# Substitutions in a minibinder against a cystatin domain-containing protein

The target was a cystatin domain-containing protein from Cyprinoidei: MRGSLLLLSALLLLESTDGNGYDQLSQHDTDIIDKAIKAANEGHGKTKHLDFDSILTVNYDKRMFNVLLKPTTCDRTEPFVHRKECKIQNKAKPQVSCVDCRGEMTCFLLREQEKIKQTVHKCLHLRSHIAGDGTGITLAK

The starting binder was: SMVEYFNKMSEDDQEFLKYIAKNSYSKSGIEDFIREFVMVAMNIDDASDDEVEAAFDYILSLANQ

Modelled complex:
């Protein structure tokens, strides 16, 4: 037997771990994601543990960090921390978006799209400015 | 299609999705976000993965203009 089967197995493992990349993130980012895991499981958790799926958006100037969490193969149990053995179930519900804005973490069901949009707008200091002139989003770099 | 639904959304919602697509960290995560956003905004029950990917690519192309 040639070594090709071992290489294919290693490649498959790399592909399965690239989906979330938690272990490859900075401590700063994982600290935020750990807060999100705790908040999401406390506020929106059902029977399955919610864990980090992906970073949605960031704005470093405004210190906004938006992450997506999904149910995993593990039962929901304390402590609510990242658990790499708990595999993401991509299509399962509830899916949760957490927005950290300058240290204030708020988590929403992903279907709560207007709440997520308004939270992001407020964090980015959008011109709707707060405002109330009814114009569209204008975002600072 | 998801693209057709996107084009029917308000300008405010279209601009938000363009921001999200342009500033994405993860294609699959943003596709899931766009799926849910469009489905809720347009009251749709389901969308295929291929339609969502096409919508992401379309929205990103608009955002880069």
């Amino acid at each position: 037997m040639r070594g090709s089967l071992l290489l294919l197995s290693a490649l498959l493992l790399l592909e399965s771990t690239d989906g979330n990349g938690y272990d490859q993130l900075s401590q700063h980012d994982t600290d935020i994601i750990d807060k999100a895991i705790k908040a999401a499981n406390e506020g929106h958790g059902k029977t399955k543990h919610l864990d980090f799926d992906s970073i949605l958006t960031v704005n470093y100037d405004k210190r906004m960090f938006n992450v997506l969490l999904k149910p995993t193969t593990c039962d929901r149990t304390e402590p609510f921390v990242h658990r790499k053995e708990c595999k993401i179930q991509n299509k399962a519900k509830p899916q949760v978006s957490c927005v950290d804005c300058r240290g204030e973490m708020t988590c929403f069901l992903l279907r709560e799209q207007e709440k997520i949009k308004q939270t992001v707008h407020k964090c980015l200091h959008l011109r709707s400015h707060i405002a109330g002139d009814g114009t569209g989003i204008t975002l600072a770099k | 299609s998801m693209v057709e639904y996107f084009n029917k959304m308000s300008e405010d919602d279209q601009e938000f999705l363009k921001y999200i697509a342009k500033n994405s960290y993860s294609k699959s995560g943003i596709e899931d976000f766009i799926r849910e956003f469009v489905m809720v905004a347009m009251n749709i029950d389901d969308a295929s993965d291929d339609e969502v990917e096409a919508a992401f690519d379309y929205i990103l192309s608009l955002a880069n203009q």

All structures and outcomes were computed rather than measured, with each substitution judged by how a predictive model rated the interface.

## Helix 3 and the loop before it

Trial 1 combined F33L and D49E. In the starting design, the first template, F33 of helix 3 lay against target L56, L110, Q113 and I116, while D49 of helix 4 formed a salt bridge with target K91. The pair was disfavored by the calculation. L33 kept only target L110, and E49 made no lasting contact. Leucine probably filled this largely hydrophobic patch less well than the ring had, although the two substitutions were not tested separately.

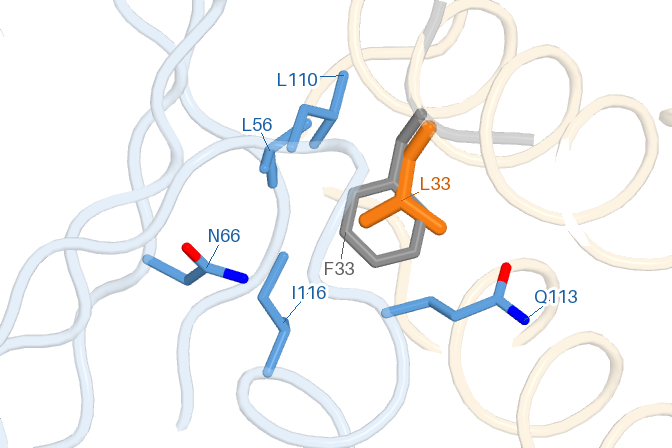
F33L beside target L56, L110, Q113 and I116, with the old side chain in gray, the new one in orange and target residues in blue. Each close-up shows one of several predicted models, with close polar atoms joined by dashes; only those that persist from model to model count as bonds in the text.

Trial 2 made E36G, replacing a helix 3 glutamate that paired with target K93 and rested on L110 and R111. The modelled interface deteriorated sharply. G36 only grazed target L110 and Q113, and binder F33 lost its contact with Q113. Glycine has no side chain to pack and tends to loosen helices, and either property could have contributed.

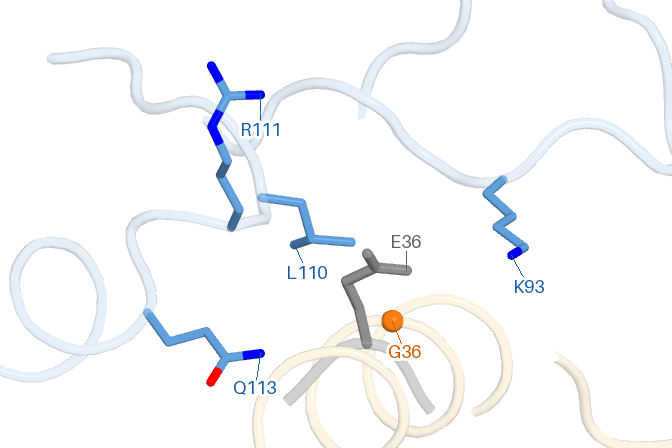
E36G with target K93, L110, R111 and Q113.

Trial 3 joined Y25R in the loop with G29A in helix 3. Y25 had lain against target I55 and V58 and shared a backbone hydrogen bond with L56, whereas G29 had only skimmed target D53, S54, L56 and L68. This variant was predicted to bind better and became the template. R25 kept the I55 contact and the backbone bond, and exchanged V58 for a hydrogen bond to target Y60. Binder A29 and I20 both settled against target L56. The added methyl group may have filled a small gap, but this trial alone could not apportion the gain.

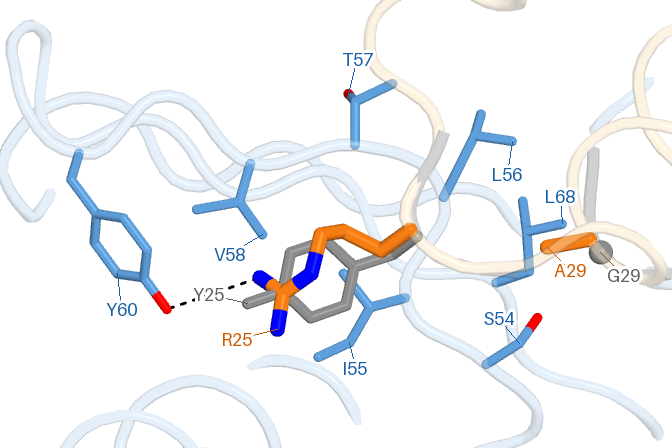
Y25R and G29A with target I55, L56, V58, Y60 and L68.

Trial 4 tested F37Y, adding a hydroxyl to a helix 3 ring that leaned on target Q113. The calculation showed no clear preference, and the template was kept. Y37 leaned on the same glutamine, and its hydroxyl apparently found no useful partner.

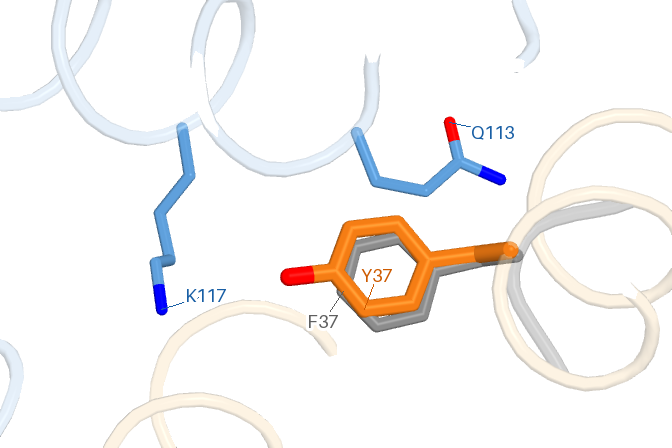
F37Y near target Q113 and K117.

Trial 5 paired R25K with E36R. Binder R25 had engaged target I55, L56 and Y60, while E36 in this template touched only target L110. Predicted binding stayed about the same, and neither substitution was retained. K25 lost the bond to Y60 but reached target V58, and R36 still met L110. Tolerance of a reversed charge suggested that an acid was not essential at position 36.

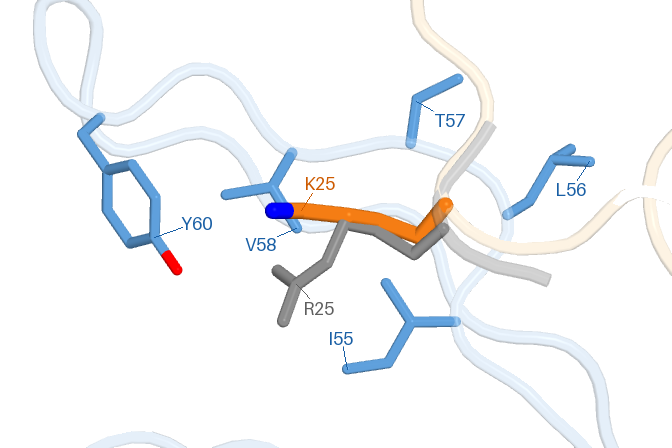
R25K with target I55, L56, V58 and Y60.

Trial 6 introduced V40H farther along helix 3, where valine sat against target R111 and Q113. The modelled interface was about as good as before, so valine stayed. H40 preserved both contacts and hydrogen-bonded to Q113, which also gained backbone hydrogen bonds involving binder E36 and F37. These bonds may only have repaid the cost of taking polar groups out of water.

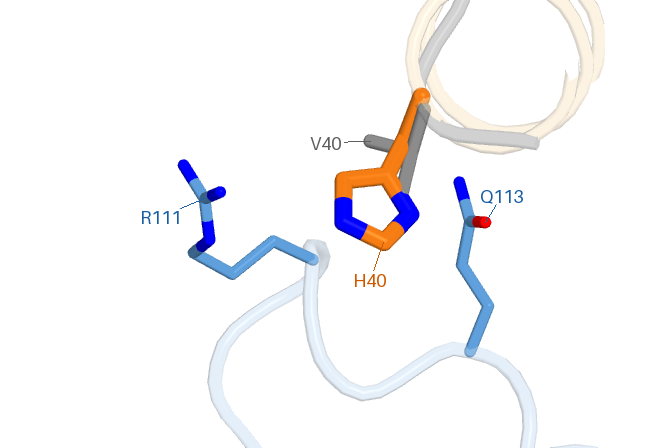
V40H beside target R111 and Q113.

Trial 7 combined F33L and E36Y. Binder F33 had covered target L56, L110 and I116, and E36 had touched L110. The variant was predicted to bind far worse. The binder shifted on the target, leaving L33 on L56 alone and Y36 against K93 and L110, and binder D12 lost its salt bridge to target K117. Removing the ring at position 33 plausibly loosened an anchor, though the bulky tyrosine could also have moved the helix.

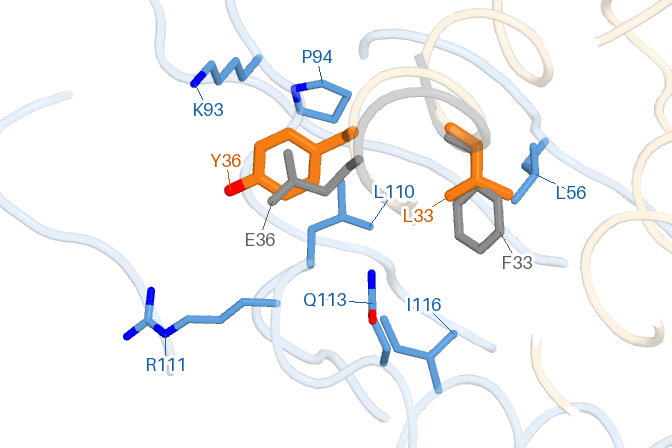
F33L and E36Y among target L56, K93, L110 and I116.

Trial 8 made A29F, enlarging the helix 3 residue whose methyl group rested on target L56. It was strongly disfavored by the calculation. The model could no longer place the binder reliably, so no new contacts could be read. A space that accommodated glycine or alanine was probably too tight for a ring.

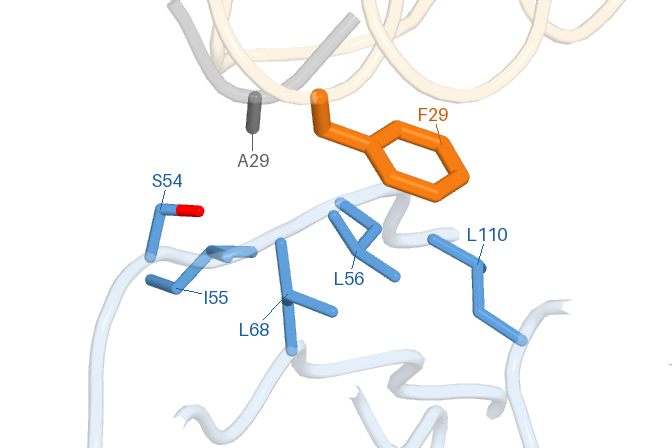
A29F with target S54, I55, L56, L68 and L110.

Trial 9 tested F37A, removing the ring that lay against target Q113. The modelled interface improved, and A37 entered the template. Alanine still touched Q113, while binder F33 regained that glutamine and E36 regained target R111. Since tyrosine had made no difference here, a ring of either kind may have kept neighboring residues from seating closely.

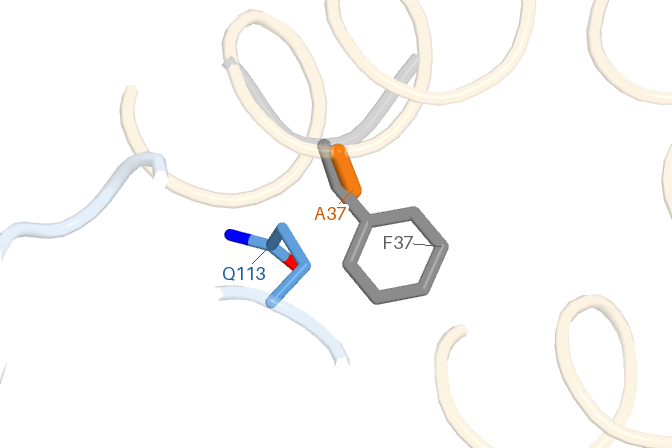
F37A beside target Q113.

## Helix 2 and the surrounding contacts

Trial 10 brought together E15D in helix 2 and D49G in helix 4. Binder E15 had no persistent partner, and D49 paired with target K91. Predicted binding hardly changed, and the template stood. Neither new residue held a contact with the target, which suggested that the salt bridge to K91 was dispensable.

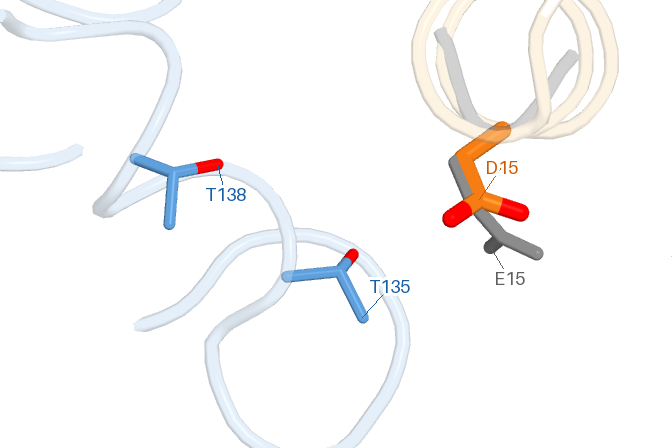
E15D with target T135 and T138.

Trial 11 applied F33L and E36Y to the template that now carried A37. Here F33 contacted target L56, L110, Q113 and I116, while E36 paired with target K93 and lay on L110 and R111. The calculation disfavored the pair heavily and gave no dependable placement for the binder. Any room freed at position 37 evidently did not compensate for these two substitutions.

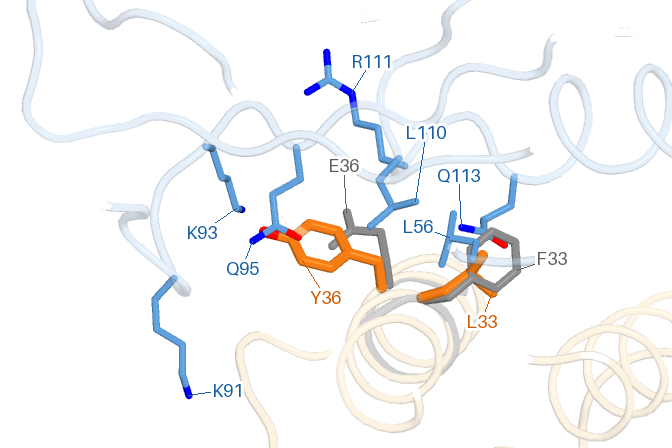
F33L and E36Y with target L56, K93, L110, R111 and Q113.

Trial 12 made I20W in helix 2, where isoleucine sat against target L56. Predicted binding became much worse. W20 contacted target T57, N66 and V120 instead, and binder N23 gained a backbone hydrogen bond with T57. The indole was probably too large for the place beside L56, and touching more residues did not make it a better fit.

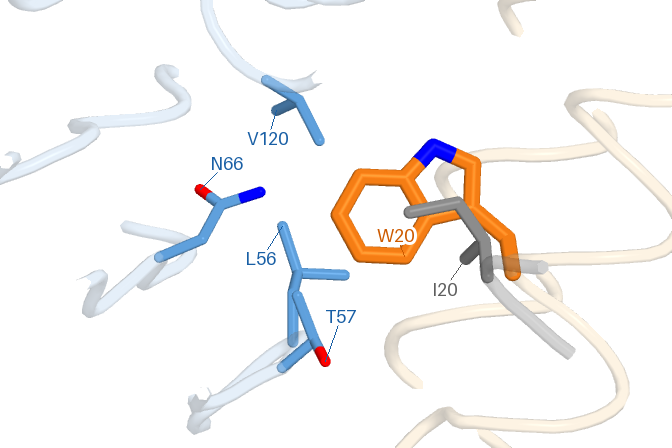
I20W among target L56, T57, N66 and V120.

## Along the target strand and around L110

Trial 13 changed adjacent loop residues with R25F and S26L. R25 had contacted target I55 and bonded to the backbone of L56, while S26 had merely brushed target S54 and I55. The modelled interface deteriorated severely. F25 touched only target V58, and L26 scarcely reached S54. Binder positions 24 and 25 both lost their hydrogen bonds to the L56 backbone, and I20 and A29 came away from that leucine as I30 moved onto it. The loop seemed to have lost its alignment with the target strand, through either substitution or both.

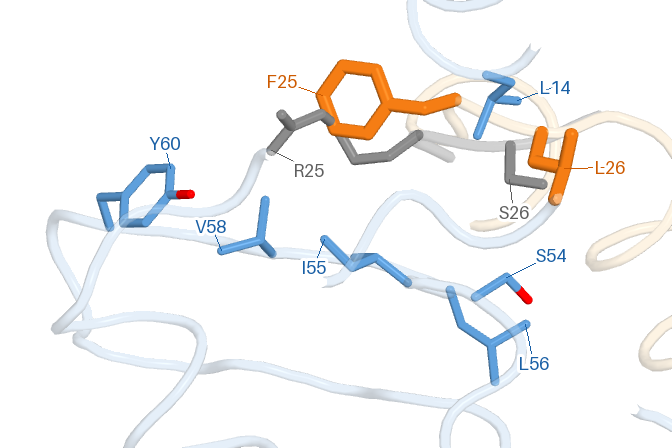
R25F and S26L with target S54, I55, L56, V58 and Y60.

Trial 14 combined R25M with E36Y. Binder R25 had engaged target I55 and L56, and E36 had met target K93, L110 and R111. The variant was predicted to bind worse. M25 preserved the strand contacts and added target V58, whereas Y36 kept L110 and R111 but traded the K93 salt bridge for contact with target Q95. With the loop still attached, the bulk of tyrosine was a plausible cause, though it was not isolated.

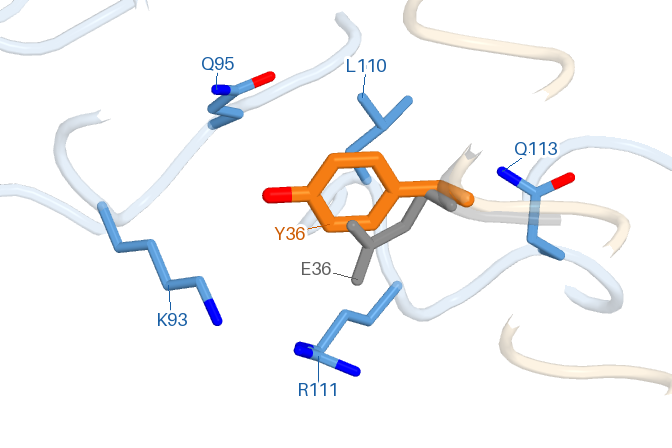
E36Y with target K93, Q95, L110 and R111.

Trial 15 made E36S alone, shortening the side chain that paired with target K93 and lay on L110 and R111. The calculation rated it about level with the template, which kept glutamate. S36 touched target L110 and hydrogen-bonded to its backbone and to Q113. These short-range interactions may have offset the missing salt bridge in a way that glycine could not.

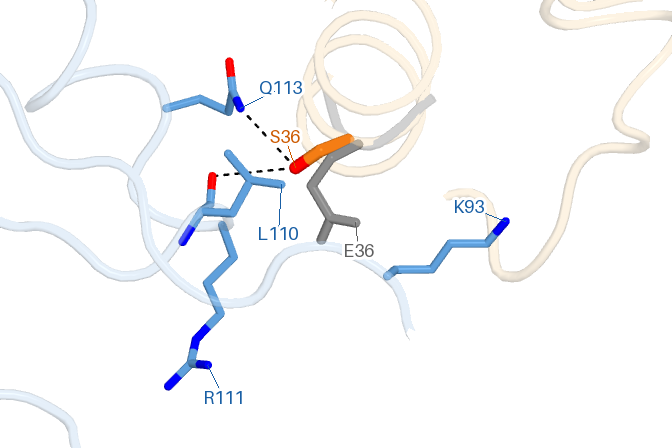
E36S beside target K93, L110, R111 and Q113.

Trial 16 paired F16Y in helix 2 with R35D in helix 3. F16 had rested on K117 and V120 of the target helix, and R35 had been near the similarly charged target K91. Binding was predicted to be far worse, and the model settled on no trustworthy arrangement. Burying a hydroxyl at position 16 or adding an acid among binder D32 and E36 might have been costly, but there were no contacts to decide between these explanations.

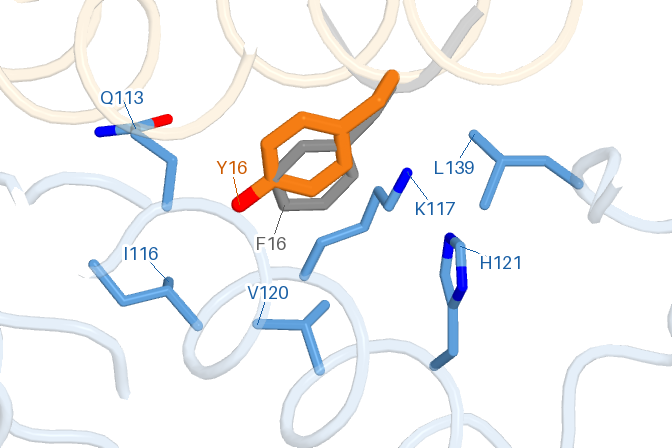
F16Y laid onto the earlier design's pose, with target I116, K117, V120 and H121.

Trial 17 tested N23I at the end of helix 2, where asparagine lightly touched target L56, T57 and V58. The substitution was disfavored by the calculation. I23 packed against T57, but binder I20 moved from L56 to T57, and S24 lost its hydrogen bond to the L56 backbone. The new contact appeared to come at the expense of more useful ones nearby.

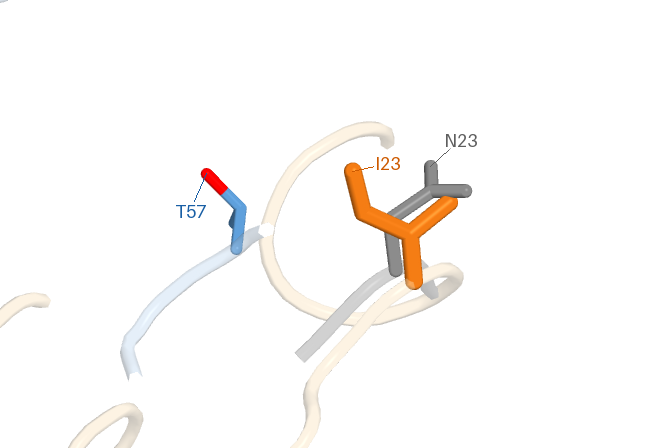
N23I beside target T57.

Trial 18 combined Y5L in helix 1 with I30A in helix 3. Binder Y5 had no stable contact with the target, and I30 only grazed target L56. The modelled interface improved, and both substitutions passed into the template. L5 and A30 were no more engaged than their predecessors, but binder Y19 gained target T57 and V120, and S24 closed onto L56. Binder D32 lost its salt bridge to target K70. Contacts at the substituted positions did not explain the gain, which may have come from repacking within the binder.

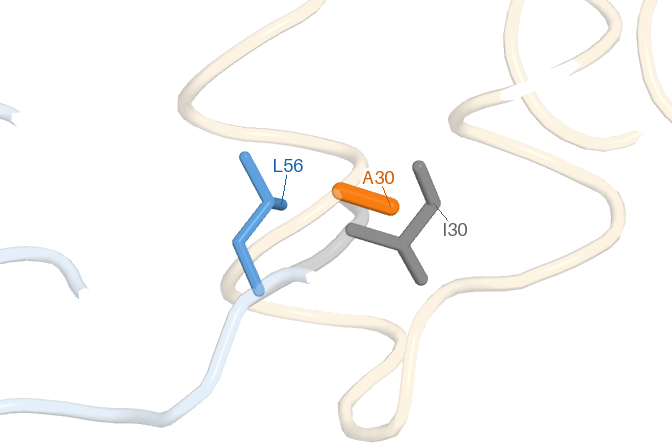
I30A near target L56.

Trial 19 made R25Y, restoring the original loop residue. In this template R25 lay on target I55 and V58 and hydrogen-bonded to Y60 and the L56 backbone. Predicted binding was essentially unchanged, and arginine remained. Y25 kept all of these contacts except the bond to Y60. This pointed toward G29A as the more useful half of trial 3, although the template had since changed.

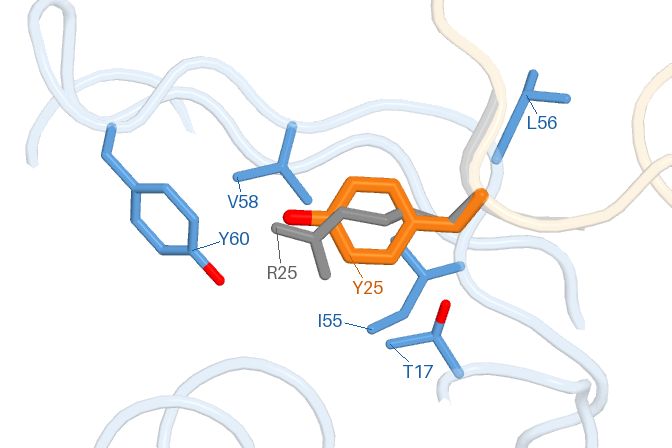
R25Y with target I55, L56, V58 and Y60.

## The interface as a whole

The best design, from trial 18, carried Y5L, Y25R, G29A, I30A and F37A. It was predicted to bind far better than the starting design, and its interface was modelled with confidence.

Its sequence was: SMVELFNKMSEDDQEFLKYIAKNSRSKSAAEDFIREAVMVAMNIDDASDDEVEAAFDYILSLANQ

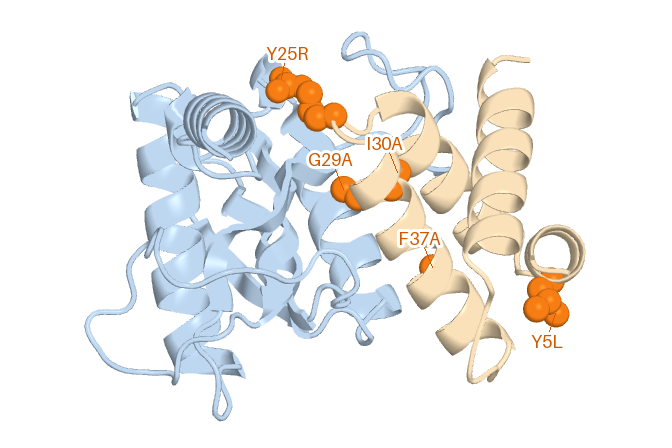
The whole final complex, with the target in pale blue, the binder in pale orange and the side chains that differ from the start as orange spheres.

The predictions favored a binder gathered closely around target L56. Binder I20, A29 and F33 packed against this leucine, while S24 and the backbone of residue 25 hydrogen-bonded to its main chain. The preferred side chains were a medium aliphatic one at position 20, alanine at 29 and phenylalanine at 33, whose ring also reached target L110, Q113 and I116. Position 25 accepted arginine, tyrosine or lysine, each with the backbone bond intact. On the target helix, binder F16 and Y19 covered V120, and D12 and D13 paired with K117, though none of these was varied alone.

Along helix 3, the calculation preferred alanine to a ring at position 37 and accepted valine or histidine at 40. At position 36 it tolerated glutamate, serine or arginine against target L110, with no evident need for a particular charge. It disfavored glycine at 36, large rings at 20 and 29, and isoleucine at 23. Every variant containing F33L or E36Y was also disfavored, as were R25F with S26L and F16Y with R35D, although these were tested only in pairs. Overall, the predictions favored a close fit that preserved the hydrogen bonds to the target strand over added bulk or extra polar contacts at the edges.